The binder covered a surface of POP5, a protein subunit of ribonucleases P and MRP from Eremoneura, where a helical stretch of hydrophobic and charged side chains runs beside a strand and a loop. All structures and binding effects described here were computed and would need testing by experiment.

Target sequence: MVRIKNRYIAVQIVPYTPTNTLRINDHTLSKCLLQNVEKYHGVYGLGLIENGFRVKYCNDRTKTAIIRCLHRGQKFISSVLPLITLIGDVRAKFRTLYIGATIIQCNKFIIKHQKQFLDKAMGQMASAKERQDLFKRVMEFDMDR

The starting design, an 86-residue minibinder with three helices: SEAEEEERRRMAEIRELLDEIKELSEDESEEGLEERLNEIFRLANEIFALIGEMALISPELAQAISAILDQALEKTEVAIEEVENQ

The two are predicted to dock like this:
Amino acid sequence: MVRIKNRYIAVQIVPYTPTNTLRINDHTLSKCLLQNVEKYHGVYGLGLIENGFRVKYCNDRTKTAIIRCLHRGQKFISSVLPLITLIGDVRAKFRTLYIGATIIQCNKFIIKHQKQFLDKAMGQMASAKERQDLFKRVMEFDMDR
Amino acid sequence: SEAEEEERRRMAEIRELLDEIKELSEDESEEGLEERLNEIFRLANEIFALIGEMALISPELAQAISAILDQALEKTEVAIEEVENQ
């Protein structure tokens, strides 16, 4: 019996316009991906990926997700990702962050991506002493009501 | 004020997730190690999502929480490499 080999694809979903109307979940992304695989690769491609395909993680706040597929099906998914321009009724695209054999590495790449975004949003980095002082404040924050 | 109350609710949510990460990271058993590591990183992703929303309100708090989470994840980096090399 051949050992099953999974592949995990970490993606960022980017709306074409800065809007708050895009909502994503496991079902929305699964439907979008499977429909596009069928569109570009036919029933043959759909049949090869249906078994073992699953959205393992979907975060609507950050618009990030992790897609599991069997190793043999990965090319059908990765080839359609750059062709997708519509998720549900909203114009949006996928940006592939990482493809690999473990979900742990996918999570690490999503975290790295989120930290880069967070650093830009926070502007100038505080000094090491300021970070240590804020650390103490956060550890005590939830006691103040 | 409503802003202060919303900040407290988000901090309580973040605190609960951090406690969950701490509990998972203190379990040293070999059984279920990969599942625990996956869950730790899933929770970390949720915290970073909440921090992103928090940064619009209090960037100083968002940065402090990010630093705490970085420290909590640092000691698991060896375990992550060990799992990946198996």

Carrying Phe41Met + Gln63Ala, the modelled complex appeared about as stable as the starting one, and neither mutation was kept. In binder helix 2, Phe41 had lain against target Asn107, Lys108 and Ile111, while Gln63 in helix 3 had met target Met122. The variant could not be placed reliably, so its contacts were unknown.

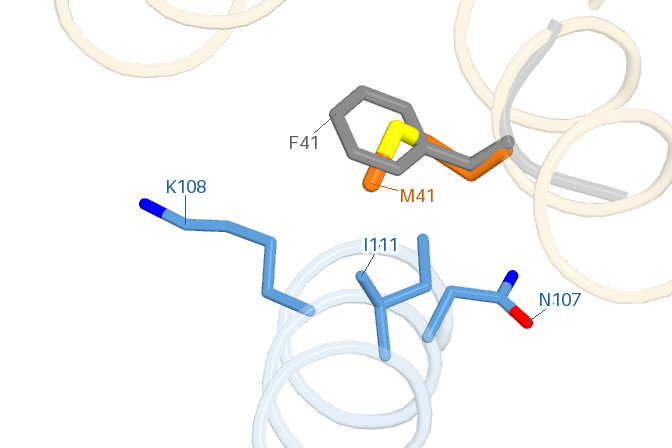
Phe41Met, with the old side chain in gray, the new one in orange, and target Asn107, Lys108 and Ile111 in blue. Dashes in these pictures mark polar contacts in a single prediction; the description keeps to bonds found in a majority of the models.

Ile68Leu, in helix 3, kept predicted binding steady and was set aside. The isoleucine had touched target Phe135, whereas leucine found no lasting partner, suggesting that this contact contributed little.

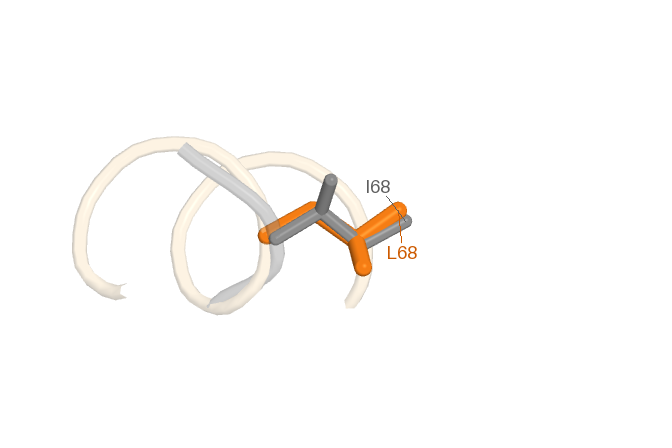
Ile68Leu, with the old binder overlaid on the new pose and no target residue near enough to draw.

The Phe48Tyr + Ala55Ile + Ser66Lys variant was predicted to bind better and became the best design so far. In helix 2, Tyr48 stayed against target Ile111 and Lys115, and Ile55 rested on target Met122, which alanine had only grazed. In helix 3, Ser66 had scarcely reached target Leu118, but Lys66 lay along Lys115, Leu118 and Met122 and formed a salt bridge with target Asp119. Lysine's hydrocarbon stem and charged tip plausibly suited this mixed surface, though no mutation was tested alone.

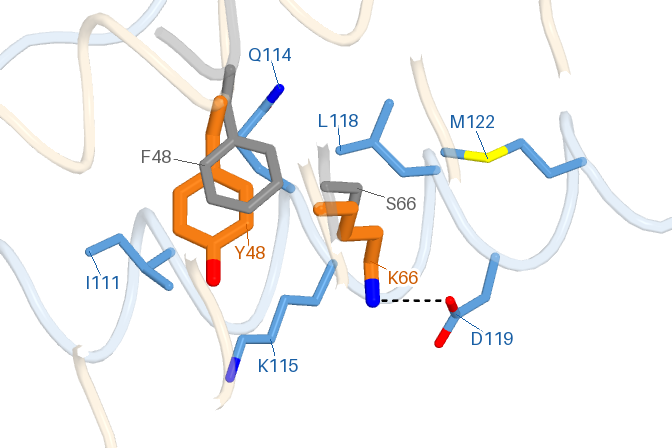
Phe48Tyr + Ser66Lys beside target Ile111, Lys115, Leu118, Asp119 and Met122.

With Arg42Met + Glu46Asp in helix 2, the complex was predicted to be tighter than with the best design so far, and both were kept. Met42 retained arginine's contact with target Tyr57 and added the hydrophobic Ile103. Glu46 had only brushed target Tyr57 and Asn59, whereas the shorter Asp46 hydrogen-bonded to both. Either gain may have outweighed a lost hydrogen bond between binder Glu84 and target Gln105.

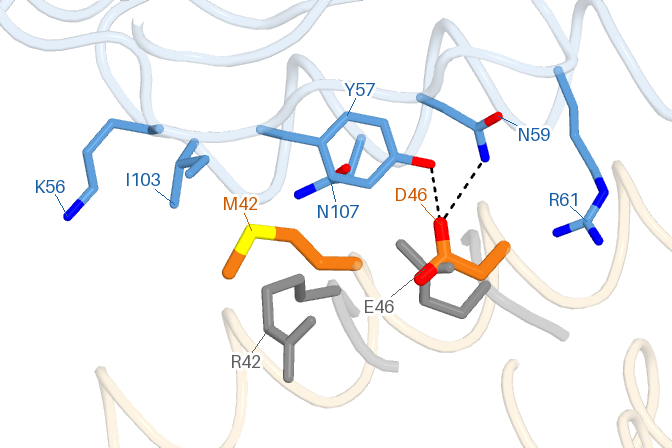
Arg42Met + Glu46Asp beside target Lys56, Tyr57, Asn59 and Ile103.

The computed affinity of Asn38Thr + Asn45Met came out far ahead, and both helix 2 mutations were carried forward. Thr38 touched target Ile103, as asparagine had. Met45 kept the contacts with target Tyr57, Ile110 and Ile111, replaced a hydrogen bond to Asn107 with packing, and gained a backbone hydrogen bond with Gln114. A nonpolar side chain probably suited this largely hydrophobic site better, although Thr38 may have shared the credit.

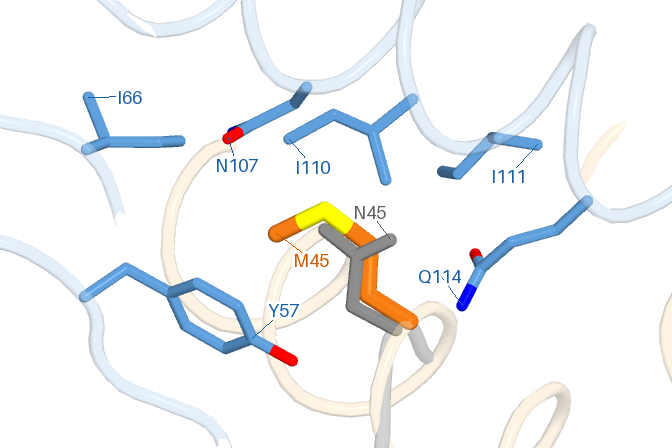
Asn45Met among target Tyr57, Asn107, Ile110, Ile111 and Gln114.

With Gln63Ala alone, the modelled complex appeared about as stable as the best design so far, which stayed unchanged. Alanine gave up most of glutamine's contact with target Met122, so that contact seemed dispensable.

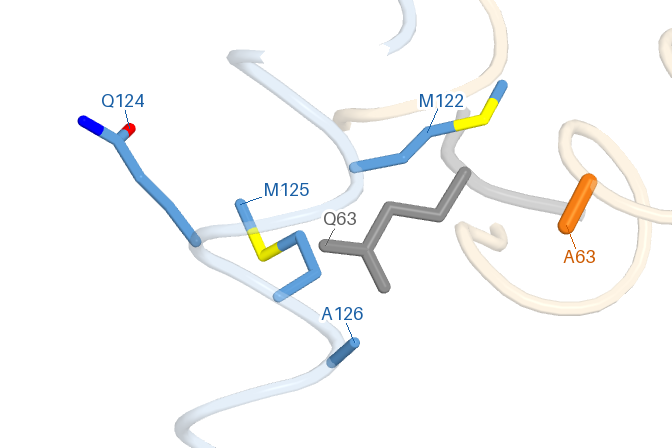
Gln63Ala near target Met122, Gln124, Met125 and Ala126.

Ala49Leu + Lys66Arg lowered predicted binding sharply and was dropped. In helix 2, Ala49 had skimmed target Asn59, Thr62 and Gln114, while leucine pressed against Thr62 and Ile110. Binder Met45 also lost its backbone hydrogen bond. Arg66 kept target Lys115 and the Asp119 salt bridge but left Leu118 and Met122. Crowding at position 49 or lost packing at 66 could have been responsible.

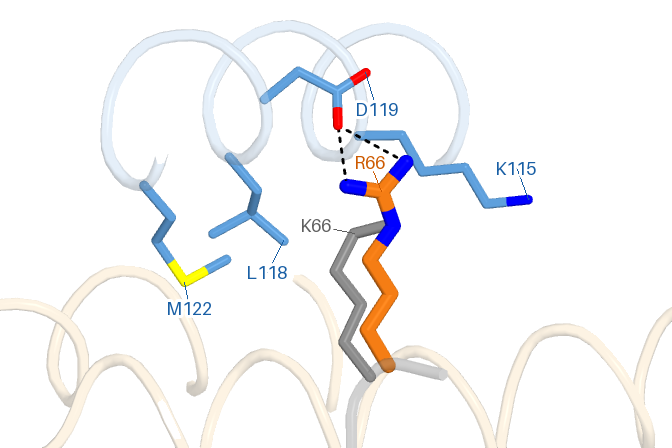
Lys66Arg beside target Lys115, Leu118, Asp119 and Met122.

The Ala44Ile + Ala62Val variant was predicted to bind far worse and was discarded. Ile44 in helix 2, like alanine, hardly reached target Ile111. Val62 in helix 3 made fuller contact with target Met122, but the binder shifted and its Lys66 lost that same residue. The added bulk may have disturbed how the helices sat.

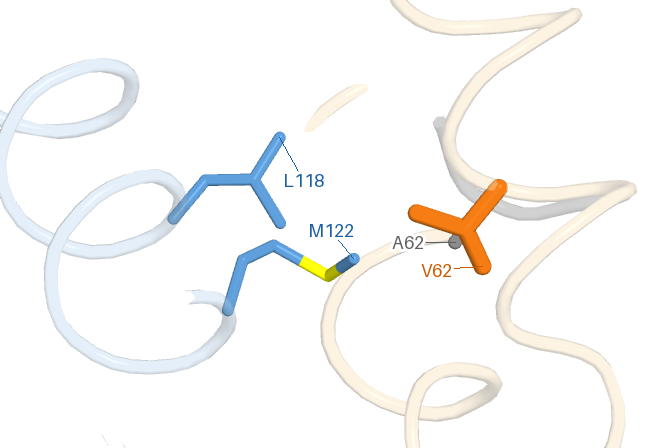
Ala62Val near target Leu118 and Met122, with the old binder overlaid on the new pose.

The complex bearing Tyr48Phe + Ala49Asp + Glu53Ala was expected to be much looser, and none of these helix 2 mutations was kept. Tyr48 had contacted target Ile111, Gln114, Lys115 and Leu118, and Glu53 had formed a salt bridge with target Arg61. No dependable pose emerged, leaving the missing hydroxyl, the new charge at position 49 and the removed charge at 53 all possible causes.

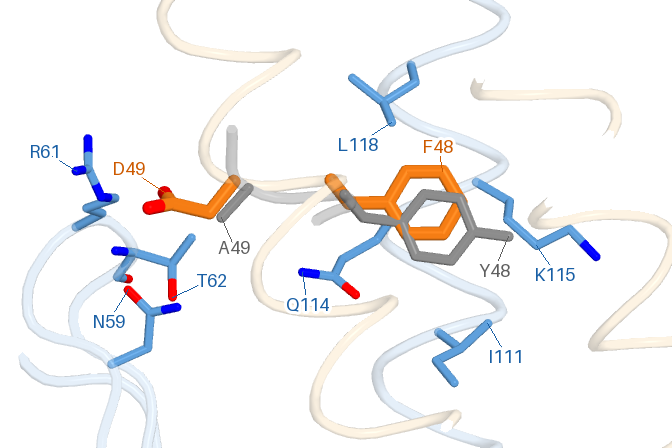
Tyr48Phe + Ala49Asp overlaid on the earlier pose, near target Asn59, Arg61, Thr62, Ile111 and Gln114.

The computed affinity of Tyr48Arg came out far behind, so tyrosine stayed. This variant also lacked a reliable pose. Arginine probably could not replace the ring's broad packing on the target helix, and its charge may have been unwelcome near target Lys115.

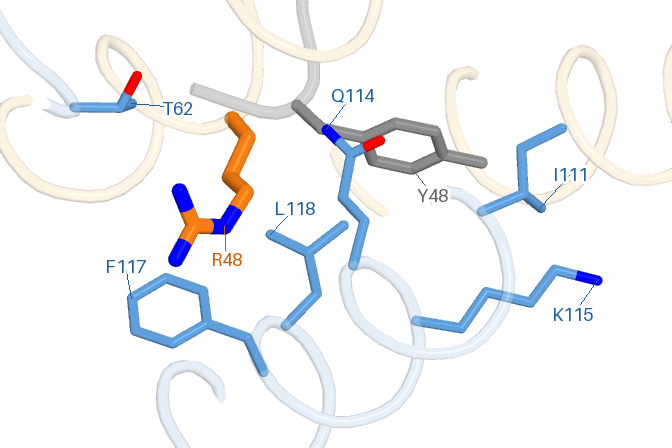
Tyr48Arg beside target Ile111, Gln114, Lys115 and Leu118.

Carrying Glu20Met, the modelled complex appeared about as stable as before, and the mutation was left out. Neither side chain at this helix 1 position made a persistent contact with the target.

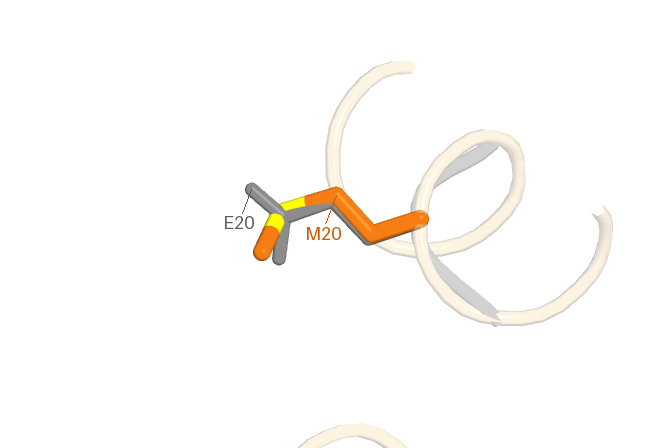
Glu20Met, with the old binder overlaid on the new pose and no target residue within drawing range.

Glu13Ala + Ala62Ser greatly lowered predicted binding and was not retained. Ala13 in helix 1 gave up glutamate's salt bridge with target Arg61, while Ser62, like alanine, only grazed target Met122. The lost bridge was the more visible change, but a polar hydroxyl beside methionine could also have been costly.

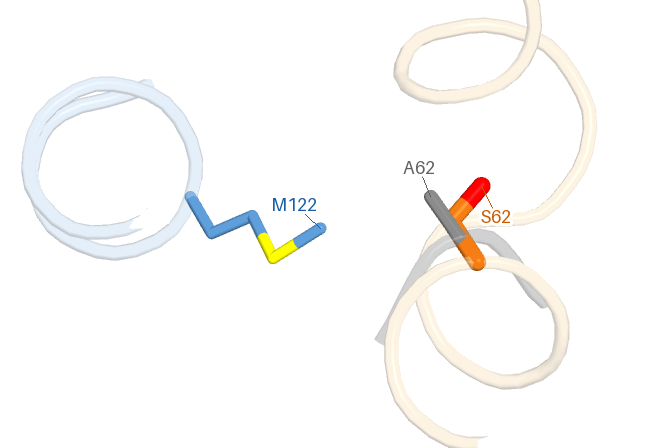
Ala62Ser near target Met122, with the old binder overlaid on the new pose.

The Ala62Val + Asp70Asn variant was predicted to bind far worse and was rejected. The original helix 3 residues had only lightly touched target Met122 and Lys115, respectively, and the variant's placement was uncertain, so contacts did not explain the loss. Replacing Ala62 had again accompanied a large drop, though always alongside another mutation.

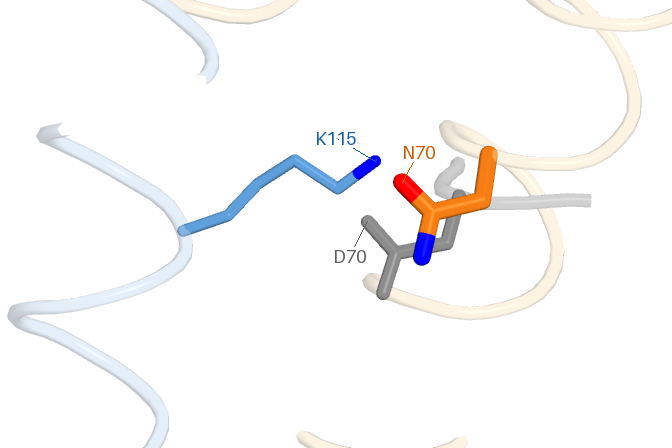
Asp70Asn near target Lys115, with the variant overlaid on the earlier pose.

With Gly52Met + Ile65Leu + Ala67Phe, the complex was predicted to be looser, and the best design so far stood. Met52 in helix 2 reached target Gln114, Phe117 and Leu118, where glycine had just brushed Leu118. At previously unengaged helix 3 positions, Leu65 grazed target Val138 and Phe67 rested on target Phe135. These added contacts did not account for the decline.

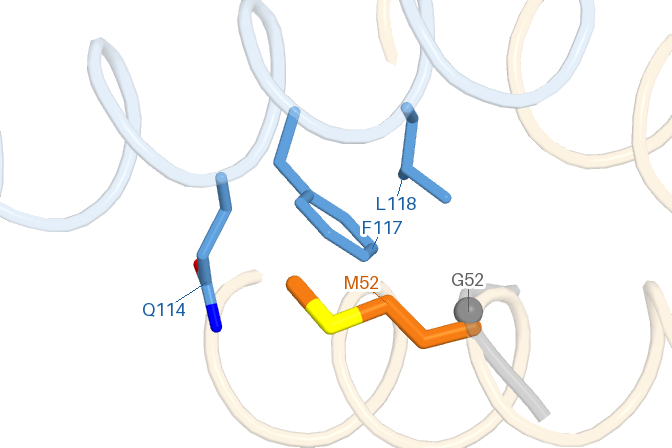
Gly52Met beside target Gln114, Phe117 and Leu118.

The computed affinity of Arg15Ile + Met42Lys fell far behind, and the pair was dropped. Ile15 in helix 1 gained a contact with target Phe141, but Lys42 lost methionine's packing on target Ile103 and scarcely reached Lys56 and Tyr57. Binder Met45 lost its backbone hydrogen bond, and binder Glu13 its salt bridge. Together with the earlier arginine, this suggested that positive charge at position 42 was a poor match near target Lys56.

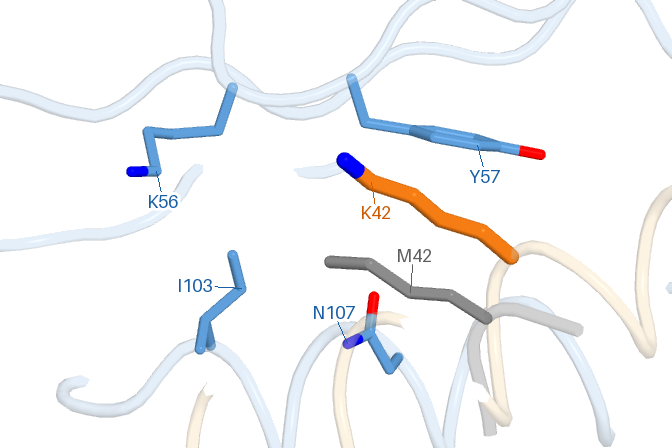
Met42Lys beside target Lys56, Tyr57, Ile103 and Asn107.

Carrying Phe41Met alone, the modelled complex appeared more stable, and this became the best design so far. Phenylalanine had by then been touching target Asn107 and Ile111; methionine held both and added Ile104 and Lys108, perhaps because a flexible chain followed the helix more closely. Binder Glu77 also gained a salt bridge with target Lys115. The same mutation had brought no gain alongside Gln63Ala in the starting design, so its value apparently depended on the surrounding sequence.

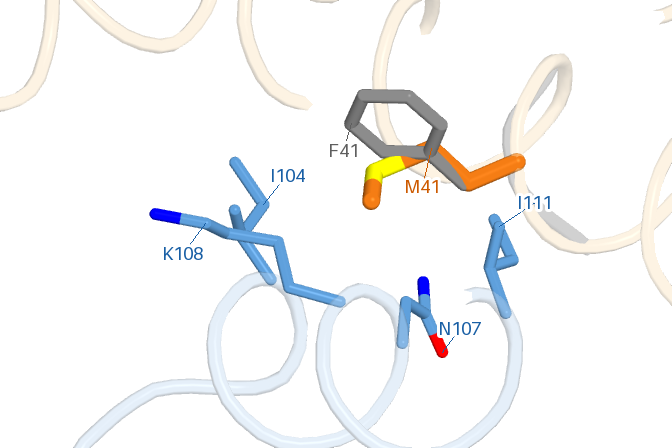
Phe41Met beside target Ile104, Asn107, Lys108 and Ile111, with the old binder overlaid on the new pose.

Tyr48Phe + Glu53Met + Lys66Ile lowered predicted binding steeply and was discarded. Phe48 lost target Ile111, and Met53 still touched target Arg61 but could not form a salt bridge. Ile66 only brushed target Leu118, giving up lysine's packing and its bridge to Asp119. Losing these charge pairs plausibly contributed, although the effects were not separated.

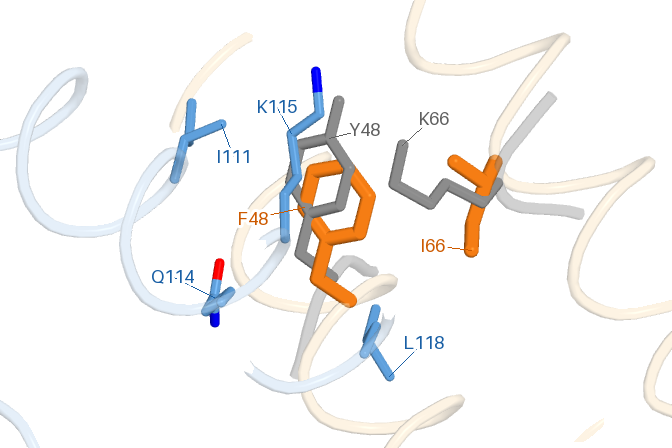
Tyr48Phe + Lys66Ile near target Ile111, Gln114, Lys115 and Leu118, with the old binder overlaid on the new pose.

The Glu13Gln variant was judged about equivalent in predicted binding and was not adopted. Glutamine lost the salt bridge and barely reached target Arg61. That bridge therefore seemed expendable, pointing toward Ala62Ser as the likelier cause of the drop with Glu13Ala + Ala62Ser.

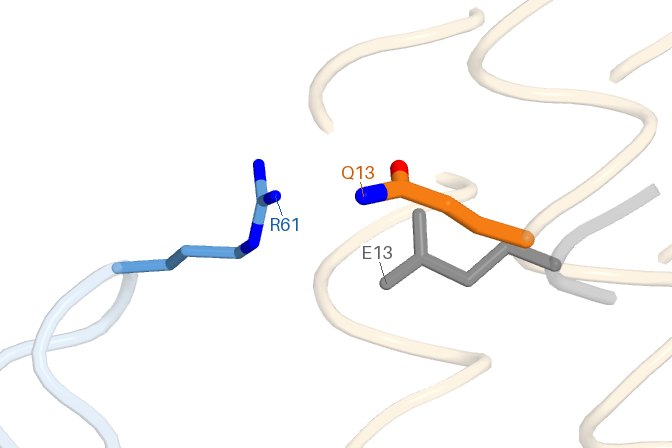
Glu13Gln near target Arg61.

The best design overall carried Asn38Thr + Phe41Met + Arg42Met + Asn45Met + Glu46Asp + Phe48Tyr + Ala55Ile + Ser66Lys. It was predicted to bind far better than the start, with a confidently modelled interface.

Final sequence: SEAEEEERRRMAEIRELLDEIKELSEDESEEGLEERLTEIMMLAMDIYALIGEMILISPELAQAIKAILDQALEKTEVAIEEVENQ

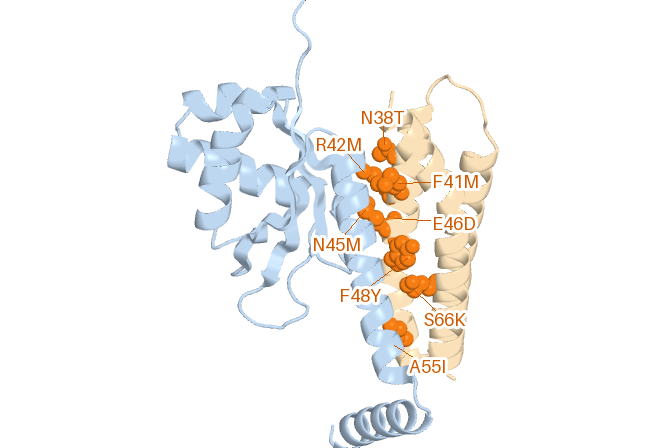
The final complex, with the target in pale blue, the binder in pale orange and side chains that differ from the start as orange spheres.

The predictions favored an interface carried by binder helix 2, with flexible, nonpolar methionines at 41, 42 and 45 covering target Tyr57, Ile103, Ile104, Ile110 and Ile111. Around them, they favored a short hydrogen-bond acceptor at 46 for target Tyr57 and Asn59, tyrosine at 48 against the target helix, and a hydrophobic residue at 55 for target Met122 and Met125. The preferred designs also paired Glu53 with target Arg61, and used Lys66 in helix 3 both to cover target Leu118 and Met122 and to reach Asp119. Among the gains, only that of Met41 was isolated.

The predictions disfavored arginine at binder position 48 and, in combined mutations, lysine at 42, bulk or charge at 49, loss of the acid at 53, arginine or isoleucine at 66, and valine or serine in place of the small Ala62.